# Side-chain changes in a minibinder against a DksA/TraR zinc finger protein

The target is a DksA/TraR C4-type zinc finger domain-containing protein from Pseudomonadota. The site is a largely helical surface, with a nonpolar patch bordered by charged side chains.

Target sequence: MTPEKIERFRALIETRLEEVSRAMGEASANAGAVMLGQSSVGRLSRMDAMQQQAMASGLRAALQRERLRLAAARTRLGNGTLGVCCQCGAAIAKLRLENDPGAPFCADCQENLELSR

Starting binder, 91 residues: SIIIQILINILNKLFFIRFPLYEKIRRLRAEGAPRGEIRRAKRRLRRLYRRAAREYREFERHLRRQPNGGTKEEKSDFRFYKVMLRLLRHP

Predicted complex (target, then binder):
């Protein structure tokens, strides 16, 4: 992987991590802002009820799992294994990796693991 | 914008009220549920994703029509729903 490609994937992974962290923080900030009656009150009122339902349905856990997946991808980038299927060792398709840099498996291995479960 | 608010309400229903289906699939896998049951739940989630993606594209289109691409809050909602769509793609 060229230095240019390494930097592109680093930037993508960091962008995705920021997006997930922002989504998690907006849930907490919106709840706090509604309690304090601060700016964005209209949006906060709509989101407050839905965020309580989403937290009961496990949205926070899903966002945390996504963050862990992306952090693992960052580690693989750092040790030169990003884009190598963790199951079979084959290259992960470039488009698949660009769409989901957290993907640990190639498409075939991912499908096989989902079907065997 | 009233149209954007309607789209936000639809997206909230699709993502937040229906999110238990996403967690159901993960639970079924952990319990070793029959493959047919998991497959049916995944088809239901795929239909939810397709509907949410359509409404998200409508949201984007209406933002492009707004001065400055919509309000700060509307843009923030748009970014939030992008993350939600990605979660639904990978149950």

None of these binders has been made or tested; all structures and binding effects are computed.

Initially, the binder's first and third helices cover target Ala23, Gly58, Leu59, Ala62 and Leu63, while salt bridges reach target Glu19, Arg65 and Glu114. Each design is made from, and compared with, the working design, meaning the best so far.

## F16K + H90R

In the model, F16K + H90R renders the binder much less sticky toward the target. Binder Phe16, in helix 1, originally grazes target Leu59, and loop residue His90 has no steady partner. The variant cannot be placed reliably, and such sparse contacts do not explain the loss. The starting binder remains the working design.

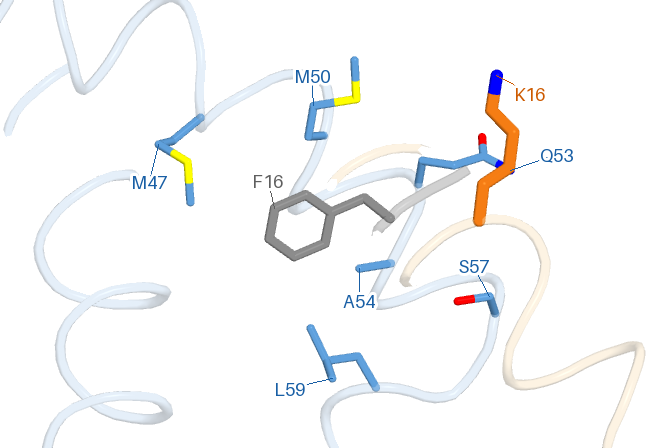
F16K laid onto the earlier pose near target Met47, Met50 and Leu59, with the old side chain gray, the new one orange and target residues blue. Throughout, dashed lines are the polar contacts of just the one model drawn; the text counts only contacts that most of the models share.

## F19M + E23Q + R35N

With F19M + E23Q + R35N, predicted binding comes out far weaker. In helix 1, binder Phe19 rests against target Gly58, Leu59 and Ala62, and binder Glu23 pairs with target Arg65. Binder Arg35, in helix 2, only brushes target Leu115 and Arg117. No dependable pose emerges, plausibly because an aromatic ring and a salt bridge are lost together. The changes are dropped.

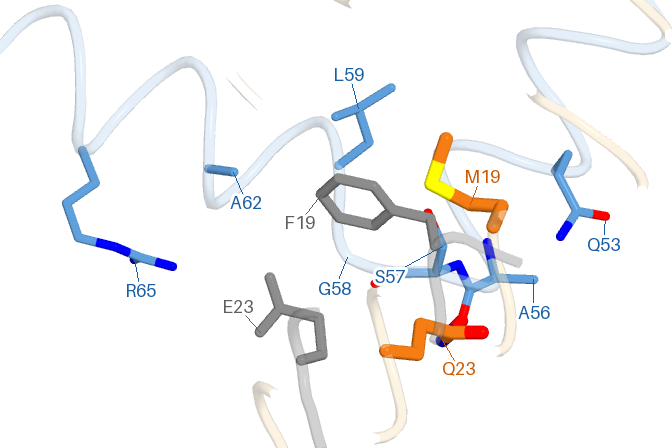
F19M and E23Q near target Gly58, Leu59, Ala62 and Arg65.

## F16K + P91Q

According to the structural model, F16K + P91Q decreases binding. Binder Phe16 again gives up its light touch on target Leu59, while the terminal Pro91 has no stable contact to lose. The pose is uncertain, and neither change is kept. Lys16 may be unfavorable in this setting, though it is not tested alone.

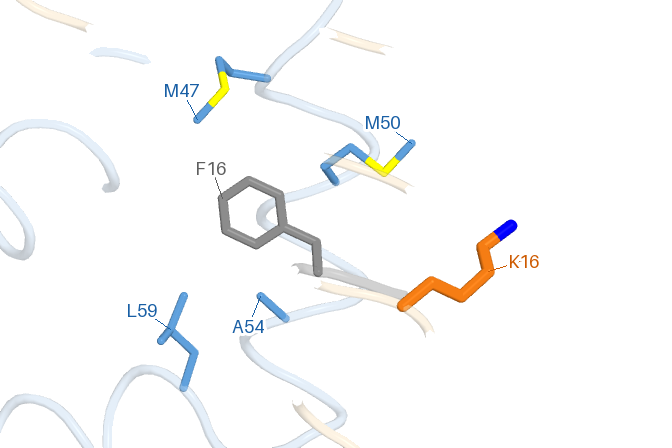
F16K laid onto the earlier pose near target Met47, Met50, Ala54 and Leu59.

## S76A + H90R

Relative to the working design, S76A + H90R is predicted to bind better. In helix 3, binder Ala76 loses the serine's hydrogen bond to target Glu26. As the pose shifts, however, binder Arg90 forms salt bridges with target Glu66 and Asp100, despite the nearby positive charge of target Arg69. Arginine's reach and charge suit this acidic pair, but H90R also appears in the first design, so it cannot take sole credit. Both changes enter the working design.

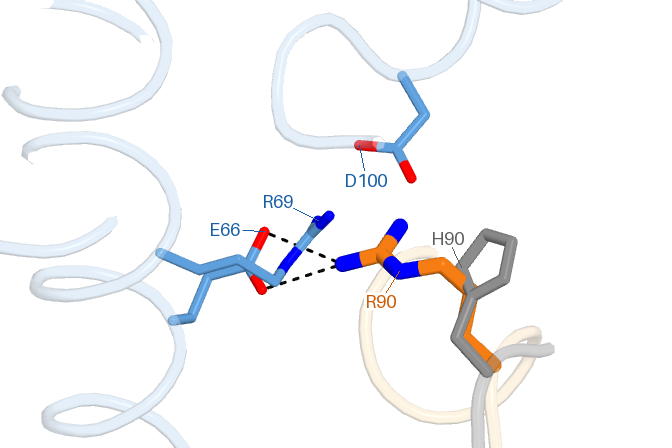
H90R beside target Glu66, Arg69 and Asp100.

## E73K + V83L

E73K + V83L appears strongly detrimental to predicted binding. Both positions lie in binder helix 3, where Glu73 has no lasting target contact and Val83 fits against target Glu19 and Ala23. The longer leucine may crowd that fit, although the pose is too uncertain to show it. The pair is discarded.

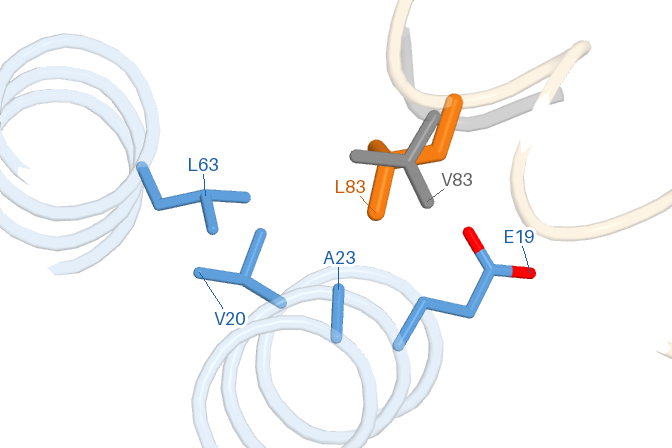
V83L near target Glu19, Val20, Ala23 and Leu63.

## F15L + Y56F + V83L

As modelled, F15L + Y56F + V83L makes the binder far less sticky. Binder Phe15, in helix 1, skims target Met55, and binder Tyr56, in helix 2, has no steady partner. Binder Leu83 again accompanies an unresolved pose, strengthening the suspicion that the space beside target Ala23 suits a compact side chain. Nothing is carried forward.

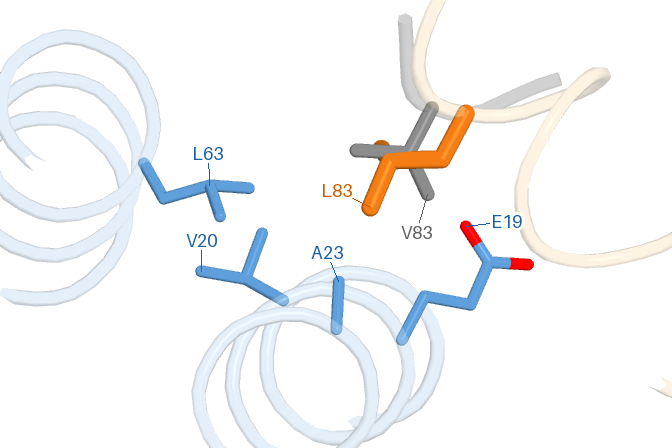
V83L beside target Glu19, Ala23 and Leu63.

## N12D + R26E + K82E

With N12D + R26E + K82E, computed binding is far weaker. In helix 1, binder Asn12 lies against target Leu36, and binder Arg26 against target Arg65. Binder Glu26 could relieve the latter repulsion, but in helix 3, K82E replaces a salt-bridge partner of target Glu19 with a like charge. Aspartate is also a poor neighbor for leucine. The model settles on no pose, and the changes are dropped.

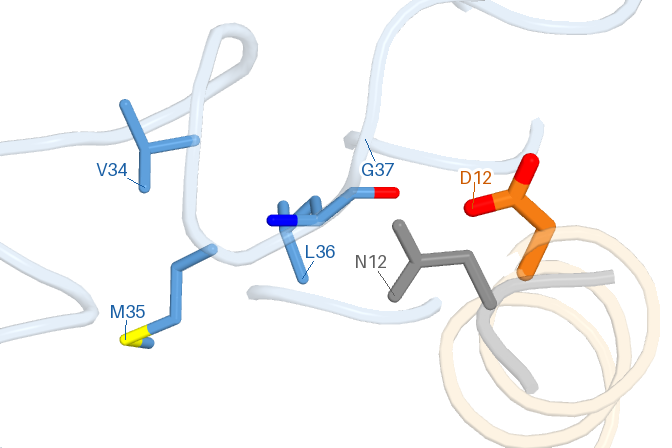
N12D laid onto the earlier pose near target Val34, Met35, Leu36 and Gly37.

## A30R + P91Q

The model indicates that A30R + P91Q greatly decreases binding. Neither binder position, 30 in helix 1 or 91 at the terminus, holds a steady target contact before or after. The contacts offer no explanation, and the working design stands.

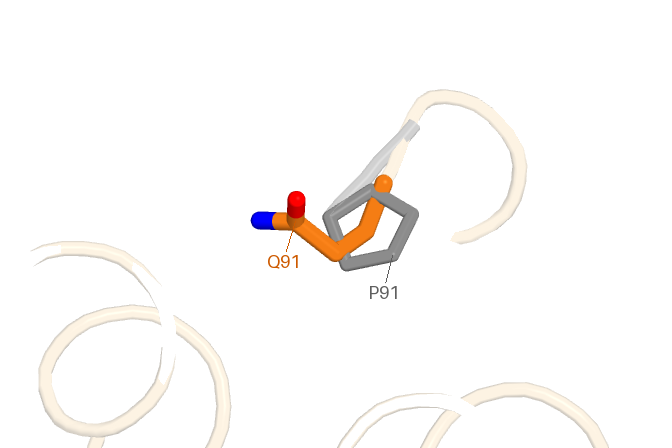
P91Q, with no target residue close enough to draw.

## F16K + R18L + Y49R

Compared with the working design, F16K + R18L + Y49R is expected to bind better. Binder Phe16, by now resting on target Met55, becomes a lysine that grazes target Gln52 and Met55 in a shifted pose. Binder positions 18 (helix 1) and 49 (helix 2) have no steady target contact either way. The contacts do not explain the gain, but the effect of Lys16 may depend on its setting. All three changes are kept.

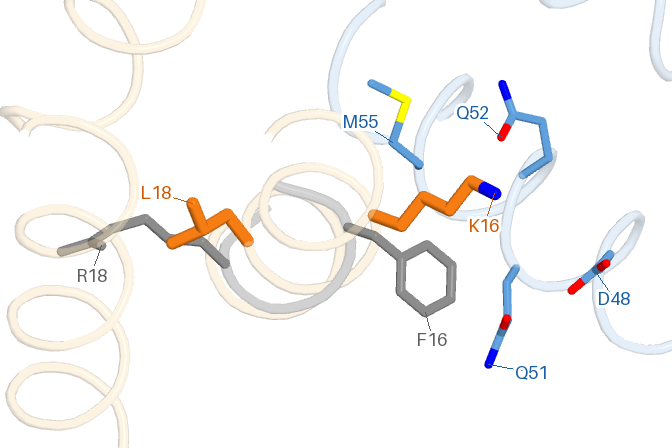
F16K and R18L, with target Asp48, Gln51, Gln52 and Met55.

## F15M + V83R + M84I

F15M + V83R + M84I looks highly detrimental in the prediction, which yields no trustworthy pose. Binder Phe15 only skims target Met55, but binder Val83 sits against target Glu19 and Ala23, and binder Met84 against target Leu59. Arginine could pair with that glutamate, yet, like leucine, may be too large here. Branched isoleucine may also lack methionine's reach. The changes are discarded.

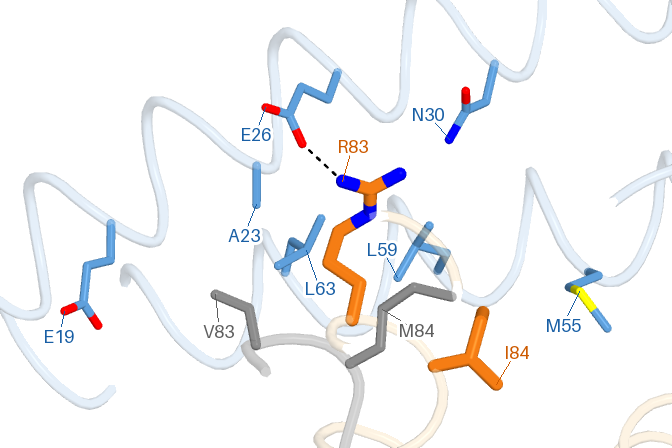
V83R and M84I near target Glu19, Ala23, Met55 and Leu59.

## A76P + M84Q

In the model, A76P + M84Q leaves the binder much less sticky. The pose shifts, though binder Pro76 still brushes target Glu26 and binder Gln84 still meets target Leu59. Proline may disturb helix 3, and a polar amide is a poorer match for leucine than methionine is. Neither change is kept.

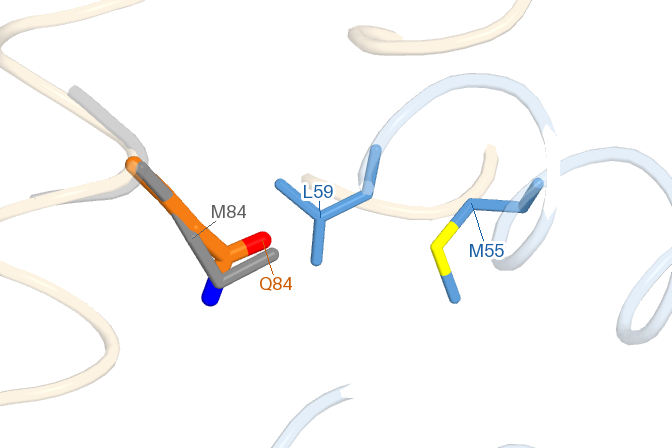
M84Q beside target Met55 and Leu59.

## F80L + R90N

With F80L + R90N, predicted binding comes out weaker. Binder Phe80, in helix 3, covers target Ala23, Glu26 and Ala27, whereas the smaller leucine makes only glancing contacts. Neutral binder Asn90 loses the salt bridges to target Glu66 and Asp100. The shifted pose adds contacts, including a bridge from binder Arg79 to target Glu26, but these apparently do not compensate. The pair is dropped.

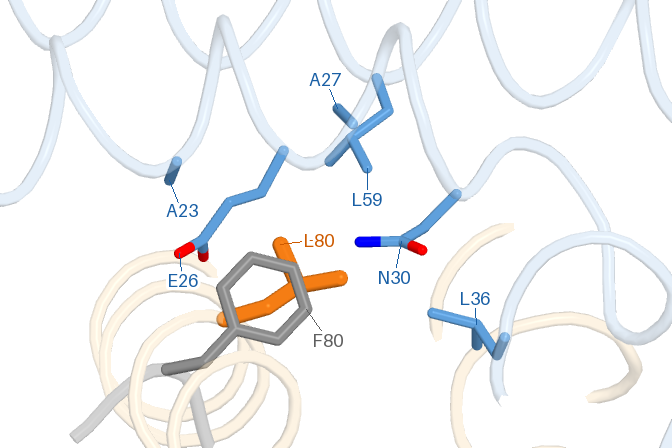
F80L near target Ala23, Glu26, Ala27 and Leu59.

## Y22R + E55K

According to the structural model, Y22R + E55K increases binding. Binder Tyr22, in helix 1, lightly touches target Ala62 and Arg65; its replacement puts a like charge near that arginine. Binder position 55, in helix 2, has no steady contact either way. Elsewhere, binder Pro91 settles against target Gln110, and binder Arg90 approaches target Arg16. These contacts do not readily explain the gain. Both changes join the working design.

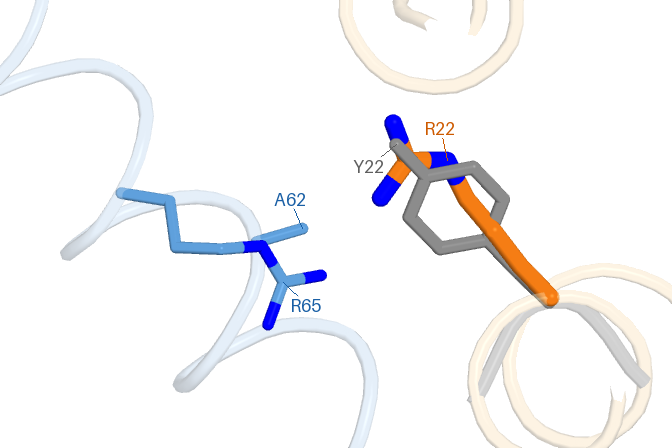
Y22R near target Ala62 and Arg65.

## F19H + R86K + R90S

Relative to the working design, F19H + R86K + R90S is predicted to bind far worse, and its placement is uncertain. Polar histidine replaces the binder's Phe19 over target Met55, Gly58, Leu59 and Ala62. Binder Arg86, in helix 3, lies along target Arg16 and bridges to target Glu19; lysine keeps the charge but shortens the reach. Binder Ser90 cannot form salt bridges with target Glu66 and Asp100. Any of these could contribute, and none is kept.

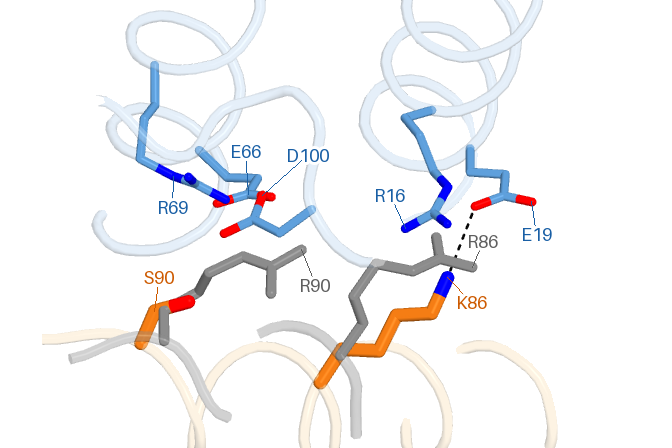
R90S and R86K near target Arg16, Glu19, Glu66 and Asp100.

## F80L + L87Y

F80L + L87Y appears very damaging to modelled binding, with no reliable pose. Binder Phe80 now spans target Ala23, Glu26, Ala27 and Leu59, and binder Leu87, further along helix 3, nestles against target Ala62, Leu63 and Glu66. Leucine may underfill the first space while tyrosine overfills the second. The working design is unchanged.

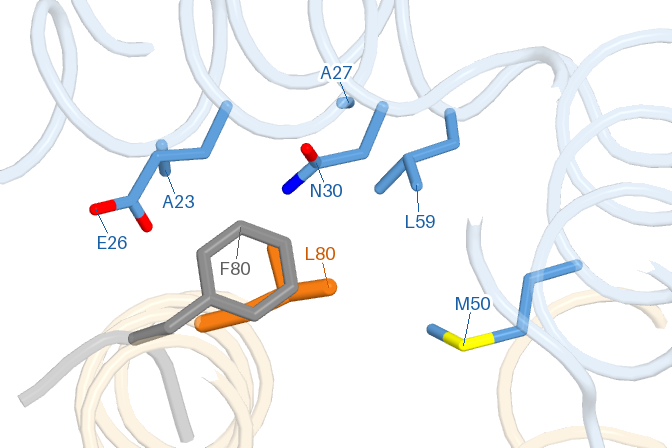
F80L near target Ala23, Glu26, Ala27 and Leu59.

## P34M + D77Q

In the prediction, P34M + D77Q renders the binder stickier. Binder loop position 34 has no steady contact before or after. In helix 3, binder Asp77 has none either, but Gln77 rests on target Met35 and hydrogen-bonds to its backbone, plausibly because glutamine is longer and can donate a hydrogen bond. Binder Phe80 trades target Leu59 for Met35, while binder Lys16 gains contact with target Gln51 and a hydrogen bond to the backbone of target Gly37. The changes are kept together.

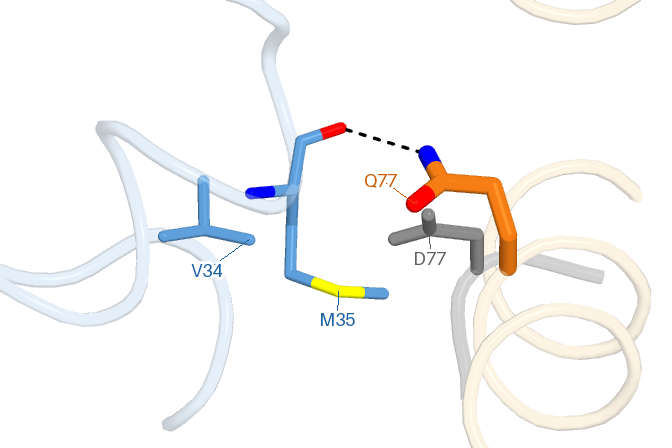
D77Q beside target Val34 and Met35.

## F15L + E23H

With F15L + E23H, computed binding is weaker. Binder Leu15 sits more firmly on target Met55 than phenylalanine does. Binder His23, however, loses glutamate's salt bridge to target Arg65 and merely brushes target Gly58 and Ala61. The backbone hydrogen bonds from binder Lys16 and Gln77 also disappear. These losses likely outweigh the added packing, and the pair is dropped.

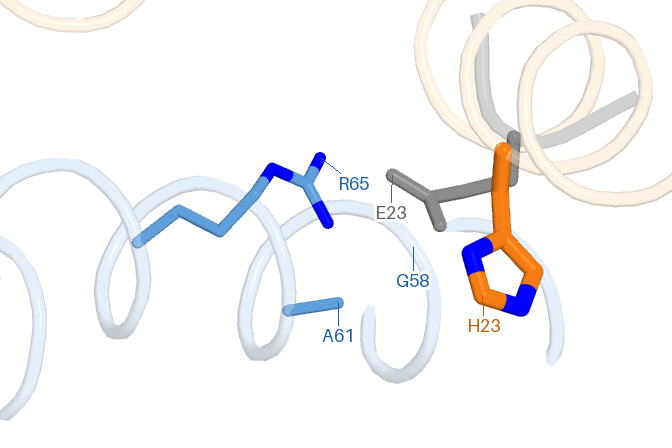
E23H near target Gly58, Ala61 and Arg65.

## The final design and the target's preferences

The best design overall carries F16K + R18L + Y22R + P34M + Y49R + E55K + S76A + D77Q + H90R. It is predicted to bind far better than the start, with a confidently modelled interface.

Final sequence: SIIIQILINILNKLFKILFPLREKIRRLRAEGAMRGEIRRAKRRLRRLRRRAARKYREFERHLRRQPNGGTKEEKAQFRFYKVMLRLLRRP

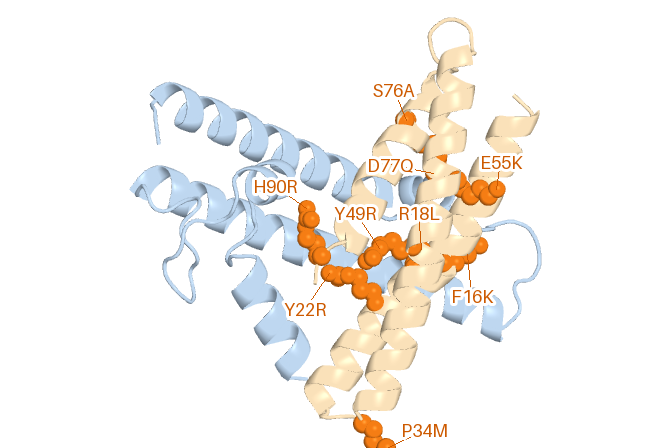
The final complex, with the target pale blue, the binder pale orange and side chains that differ from the start as orange spheres.

Since every design combines changes, preferences at single positions are inferences. The predictions favor a closely fitted nonpolar core on the binder: Phe19 over target Gly58, Leu59 and Ala62; Phe80 and compact Val83 around target Ala23; flexible Met84 on target Leu59; and Leu87 against target Ala62 and Leu63.

Around that core, they favor complementary charges: binder Glu23 for target Arg65, binder Lys82 and Arg86 for target Glu19, and binder Arg90 for target Glu66 and Asp100. Long hydrogen-bond donors, binder Gln77 and Lys16, reach the target backbone at Met35 and Gly37, though Lys16 may help or be tolerated only in some settings.

The predictions argue against enlarging binder positions 83 or 87, shrinking 80, replacing Phe19 or Met84, putting proline at 76, or removing or reversing the charges at 23, 82 and 90.